The target was Mini-ribonuclease 3 from a Clostridiales bacterium, a member of a family of RNA-processing enzymes. The site was a largely helical surface with adjoining loops, and the binder was a nanobody (VHH), numbered here sequentially along its chain. All structures and binding outcomes were computational estimates, and none was measured.

Target sequence: MYSPLVWAYIGDAVYELRVRERLIEKSYAKPHTLHLRSIKLVNAKKQARILEGLEETLTEEEKTIARRARNTKNFHVPKGTSVAEYAKSTALEAVLGYHHINGNEKRKEEILEKIIILIEQNN

Starting nanobody: EVQLVESGGGLVQPGGSLRLSCTTSTSLSTLYYMGWYRQAPGKQRELVASINIEGNTNYADSMKGRFTISRDNARNTVFLEMNNLTTEDTAVYYCNAVRFLKLFDADEYWGQGTQVTVSS

This is the structural model for those sequences.
């Protein structure tokens, strides 16, 4: 059984990959432009808002994973990000990483689809 | 609401020491996170040290070895021990706390700040 932080480590990549896939689906922009667009969608502040929007869709198991990740550590928080935002971004990544590592592909894709919908809504 | 009151600031010579205190109006056991931040004139506020509800501490790299954060749950007080101070440590020091009311709903609280001046 991996720790919530290991799940978040993996989930960071899962989230970013899906965002990058979505960006190339929408345009033929050059890689530098794609990068600039992606960093606006993968940062901790954005992830925290996404997690808030997912709350009602999370199972009790997923909420437990999110809470554990939120509570595990608050090491160095990135500039421009609050402690609460960083804790929530870690929780989102842990839920995605949990499903990825355990091969729960259907549920992972369901959550990722809801994430894309929330990203494309104007906050 | 949680009130945070800082004390212990003042004027000190380079190489000197100060202990800052932050007293809270609620039990420390209800606070997810407490931190000390500082802001020097013309600079952005920066983390100095933090302690979470589990007692894990974190320090900005430039403060490691010189500053120590600790807490006294019985007195609802968090301390910042500052040693070997230099003029670059001159700033207003702020106490900060975060409390989660729900899984994803958090409140953030700040004190009014206490001035630390390091001058020859």

In the starting model, the nanobody's CDR1 and CDR3 lay against the target's helices, while CDR2 reached target Phe75. Each candidate carried replacements in the nanobody and was compared with the parent sequence, the best design up to that point.

## Candidate 1: Tyr33Leu

Tyr33Leu replaced a CDR1 ring that rested on target Val83. For binding to the target, it was predicted to be strongly detrimental. No reliable binding geometry emerged, suggesting that a shorter, branched side chain could not stand in for the ring.

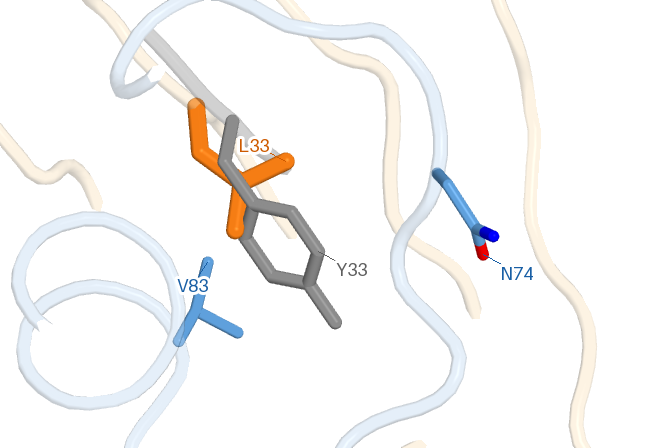
Tyr33Leu is shown near target Asn74 and Val83, with the old side chain gray, the new one orange and target residues blue. Here and below, any dashes link polar atoms that lie close in one sampled model; the description keeps to bonds found in a majority of the models.

## Candidate 2: Glu54His/Phe100Tyr/Phe104Met

In CDR2, Glu54 grazed target Asn71. In CDR3, Phe100 met target Arg70 and Ala84, and Phe104 lay among Leu51, Glu55, Leu58, Ala66 and Lys88. In silico, the three replacements sharply lowered predicted affinity. The complex could not be modelled with confidence, and no single replacement could be blamed.

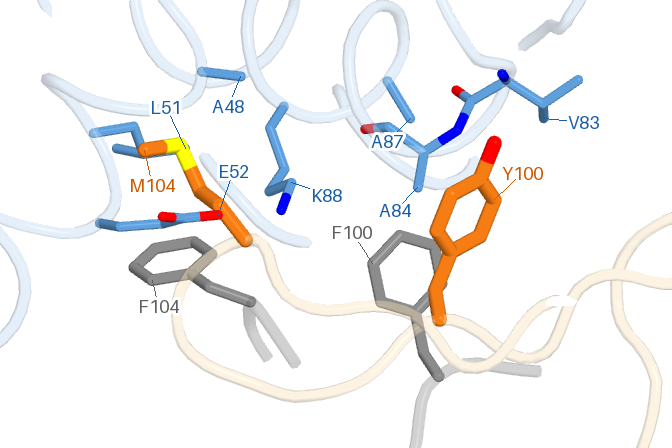
Phe104Met and Phe100Tyr are overlaid on the parent's pose near target Leu51, Ala84 and Lys88.

## Candidate 3: Phe100Met

Phe100Met exchanged only the ring against target Arg70 and Ala84. The variant was expected to bind much more weakly than the parent sequence. Its placement was uncertain, perhaps because flexible methionine lacked the flat face that a ring offers to arginine.

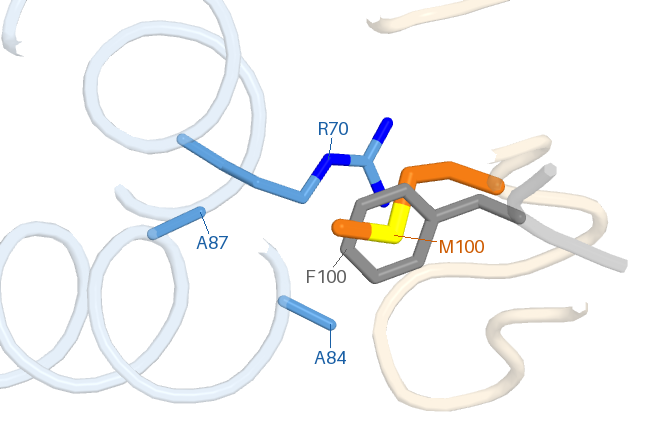
Phe100Met is shown with target Arg70, Ala84 and Ala87.

## Candidate 4: Leu103Lys

Leu103 in CDR3 leaned on target Lys63 and Arg67, and its backbone hydrogen-bonded to Arg70. Against the target, Leu103Lys made for a far worse predicted binder. No dependable pose was found, plausibly because a positive charge had been placed among three basic residues.

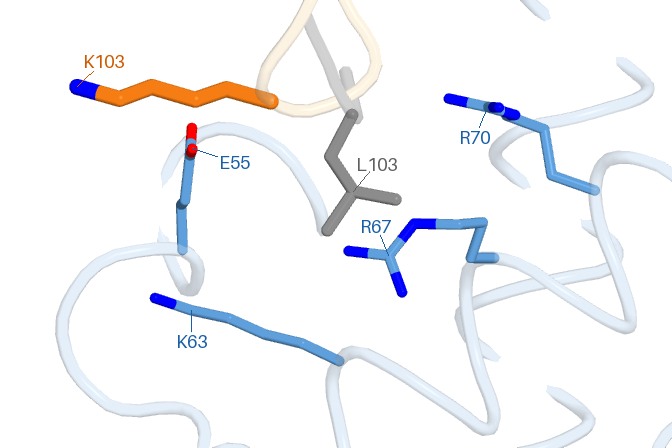
Leu103Lys is overlaid on the parent's pose beside target Glu55, Lys63, Arg67 and Arg70.

## Candidate 5: Leu103Gly

Leu103Gly removed the same side chain from target Lys63 and Arg67 without adding charge. It was predicted to be detrimental to binding. The pose was again uncertain, which suggested that leucine contributed useful packing against the aliphatic stems of these residues, or that glycine loosened the loop.

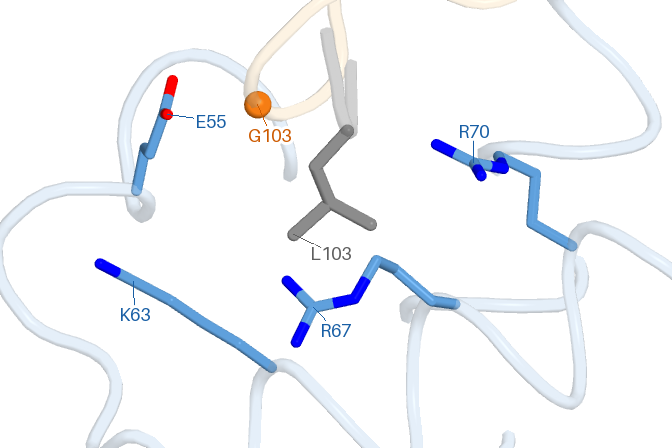
Leu103Gly is shown with target Glu55, Lys63, Arg67 and Arg70.

## Candidate 6: Asn58His

Asn58 in CDR2 touched target Phe75 and hydrogen-bonded to its backbone. Asn58His left computed affinity about the same and was not retained. Histidine kept both interactions, probably because it too can donate a hydrogen bond, although nanobody Tyr32 lost contact with target Asn71.

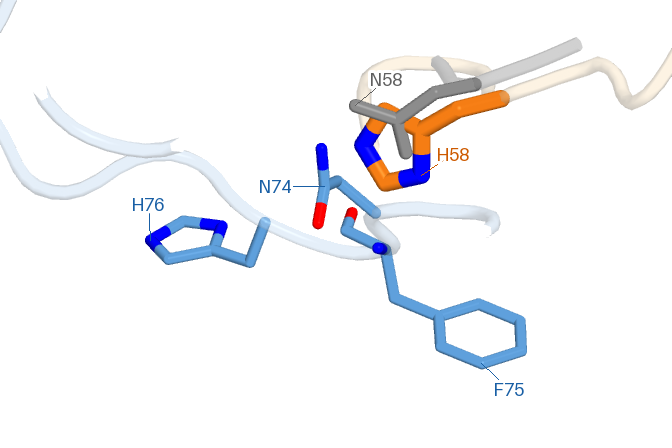
Asn58His is shown with target Asn74, Phe75 and His76.

## Candidate 7: Phe104Ala

Phe104Ala removed the ring lying among target Leu51, Glu55, Leu58, Ala66 and Lys88. The variant was expected to bind more strongly, and it became the parent sequence.

Alanine contacted target Leu51 and Glu52, kept the backbone hydrogen bond to Lys88 and added one to Glu55. Elsewhere, nanobody Tyr33 and Asn52 gained contact with target Phe75, and Phe100 with target Ala87. The smaller side chain may have let the CDR3 backbone settle closer to the helix.

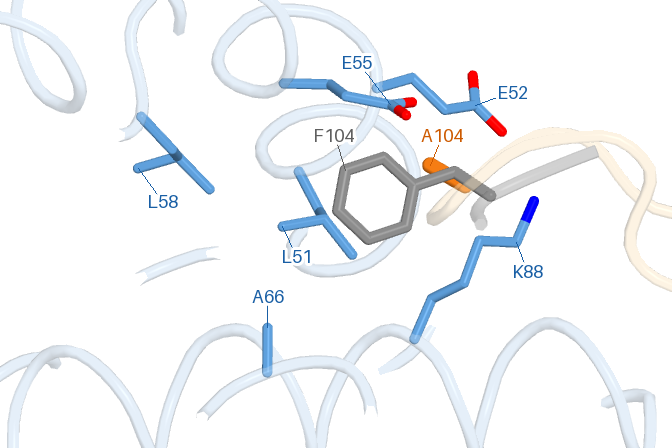
Phe104Ala is shown with target Leu51, Glu52, Glu55, Leu58, Ala66 and Lys88.

## Candidate 8: Ser50Leu/Leu103Asn/Ala106Phe

Ser50 in CDR2 and Ala106 in CDR3 only brushed target Phe75 and Ala84, respectively, whereas Leu103 now lay against Leu51, Glu55, Lys63, Ala66 and Arg67. Together, the replacements made for a much worse predicted binder, with no trustworthy pose. Losing leucine was a plausible cause, but the two enlarged side chains could also have contributed.

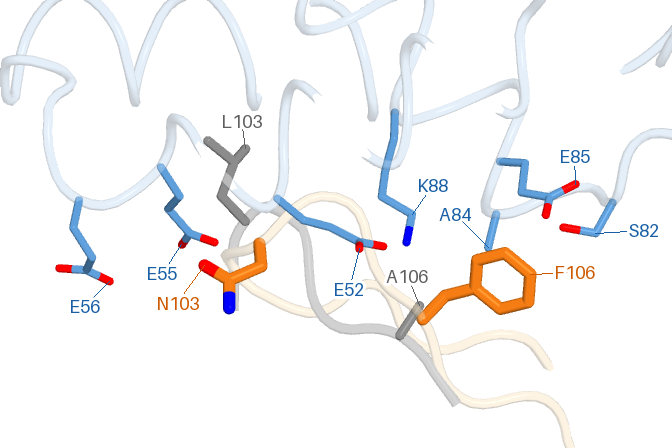
Leu103Asn and Ala106Phe are overlaid on the parent's pose near target Glu55, Ala84 and Lys88.

## Candidate 9: Tyr33Pro

Tyr33Pro removed a ring that now touched both Phe75 and Val83 of the target. For binding, it was predicted to be highly detrimental. As with leucine, no convincing complex formed, consistent with a need for the ring, and proline may also have strained the backbone.

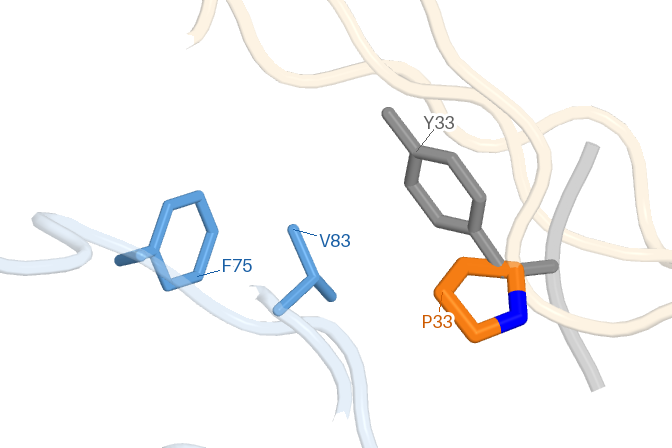
Tyr33Pro is shown with target Phe75 and Val83.

## Candidate 10: Asn58Asp

Asn58Asp turned the amide beside target Phe75 into a carboxylate. In silico, it greatly lowered predicted affinity, and the binding geometry was unresolved. Since histidine had been tolerated in the earlier parent, negative charge or the loss of a hydrogen-bond donor seemed a likelier cause than size.

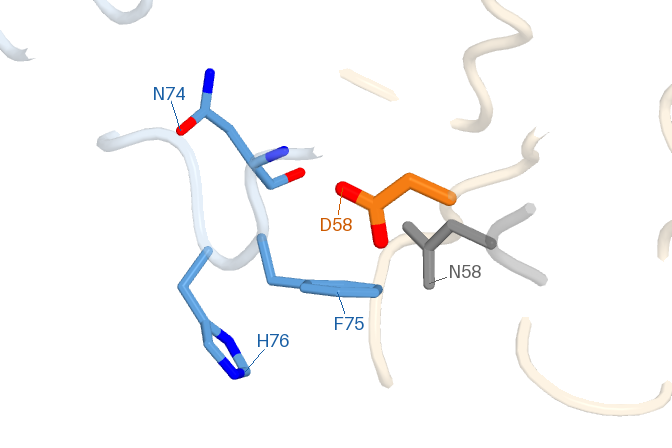
Asn58Asp is shown with target Asn74, Phe75 and His76.

## Candidate 11: Phe100Leu

Phe100Leu altered the residue now seated against target Arg70, Ala84, Ala87 and Lys88. The variant was expected to bind far more weakly than the parent sequence. Like the methionine variant, it could not be placed reliably, implying that hydrophobicity alone was insufficient here.

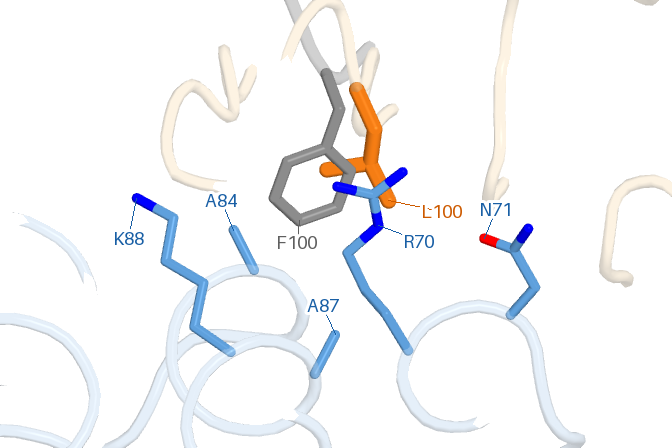
Phe100Leu is shown with target Arg70, Ala84, Ala87 and Lys88.

## Candidate 12: Tyr32Asp/Phe100Glu/Ala104Phe

Tyr32 in CDR1 hydrogen-bonded to the target's Arg70 backbone and touched Arg70, Val83 and Ala87. Phe100 covered the adjoining surface, and Ala104 met target Leu51 and Glu52. Replacing all three made for a far worse predicted binder.

Asp32 had no stable contact, Glu100 formed a salt bridge with target Arg70, and Phe104 lost the backbone bond to Lys88. The nanobody shifted, bringing its framework residues Tyr37 and Gln44 against the target. The salt bridge apparently could not offset the combined disruption.

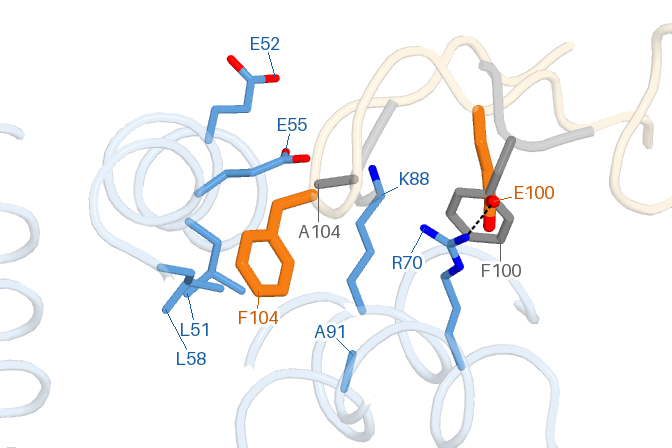
Ala104Phe and Phe100Glu are shown with target Leu51, Glu55, Arg70 and Lys88.

## Candidate 13: Ile51Glu/Lys102Ile/Ala104Gln

Ile51 in CDR2 had no persistent target contact. In CDR3, the Lys102 backbone bonded to target Arg70, and Ala104 touched Leu51 and Glu52. The combination was predicted to be detrimental to binding.

Ile102 merely grazed target Glu55, the backbones of Leu103 and Gln104 no longer bonded to that glutamate, and Phe100 lost target Ala84. Weaker anchoring of CDR3 was a likely reason, although the individual effects were not separated.

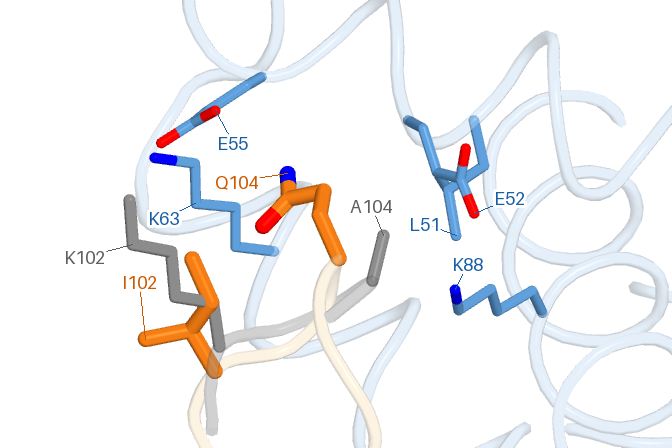
Ala104Gln and Lys102Ile are shown with target Leu51, Glu52, Glu55, Lys63 and Lys88.

## Candidate 14: Lys102Thr

Lys102Thr shortened a residue that engaged target Arg70 only through its backbone. In silico, it raised predicted affinity, and the variant became the parent sequence. Threonine kept that bond and added a hydrogen bond to target Glu55, against which nanobody Ala104 now also packed. Its short hydroxyl-bearing side chain probably helped fasten the loop to this glutamate.

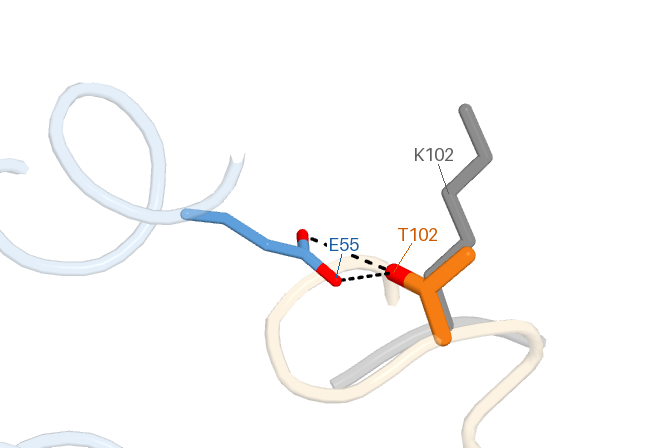
Lys102Thr is shown with target Glu55.

## Candidate 15: Thr30Ser/Tyr32Trp/Thr57Leu

Thr30 in CDR1 and Thr57 in CDR2 lacked stable target contacts, while Tyr32 lay on target Arg70, Val83 and Ala87. The variant was expected to bind more strongly than the parent sequence, and all three replacements were carried forward.

Trp32 preserved tyrosine's interactions, reached target Ala84 and hydrogen-bonded to Asn71. The Leu57 backbone bonded to target Lys73, and Ser30 remained unengaged. Nanobody Val98, Phe100 and Leu103 lost contact with target Val83, Ala87 and Leu51, respectively. The larger ring may have helped, but its contribution was not isolated.

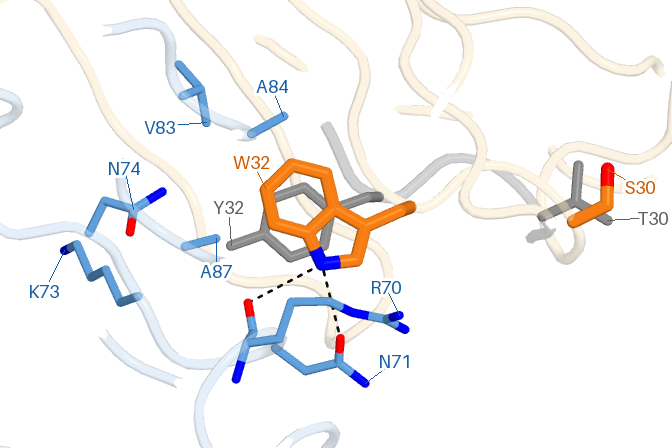
Tyr32Trp and Thr30Ser are shown with target Arg70, Asn71, Val83, Ala84 and Ala87.

## Candidate 16: Phe100Leu

Phe100Leu was made in the new parent sequence, where the ring touched target Arg70, Ala84 and Lys88. It again made for a much worse predicted binder. Leucine retained only Arg70, nanobody Trp32 and Thr102 lost their hydrogen bonds to that residue, and Asn56 lost target Lys73. The ring therefore seemed to support neighbouring interactions as well as its own.

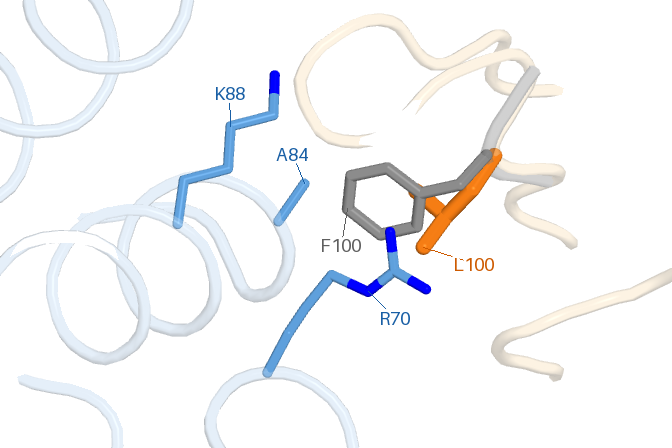
Phe100Leu is shown with target Arg70, Ala84 and Lys88.

## The resulting design

The best design was candidate 15, which carried Thr30Ser/Tyr32Trp/Thr57Leu/Lys102Thr/Phe104Ala. Its interface was modelled with confidence, and it was predicted to bind far better than the starting nanobody.

Final sequence: EVQLVESGGGLVQPGGSLRLSCTTSTSLSSLWYMGWYRQAPGKQRELVASINIEGNLNYADSMKGRFTISRDNARNTVFLEMNNLTTEDTAVYYCNAVRFLTLADADEYWGQGTQVTVSS

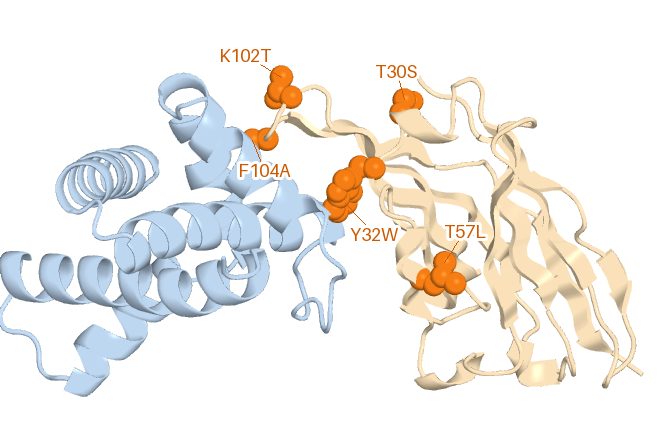
The final complex is shown with the target pale blue, the nanobody pale orange and the side chains that differ from the start as orange spheres.

The predictions favored aromatic nanobody residues over the target surface around Arg70, Val83 and Ala84: Tyr33, Phe100 and a ring at position 32, which was tryptophan in the best design. Near target Glu55, they favored a small hydrogen-bond donor at nanobody position 102, leucine at 103 and alanine at 104, with the loop backbone bonding to target Glu55, Arg70 and Lys88. They disfavored the non-aromatic residues tried at 33 and 100, lysine or glycine at 103, a bulky ring at 104 and aspartate at 58.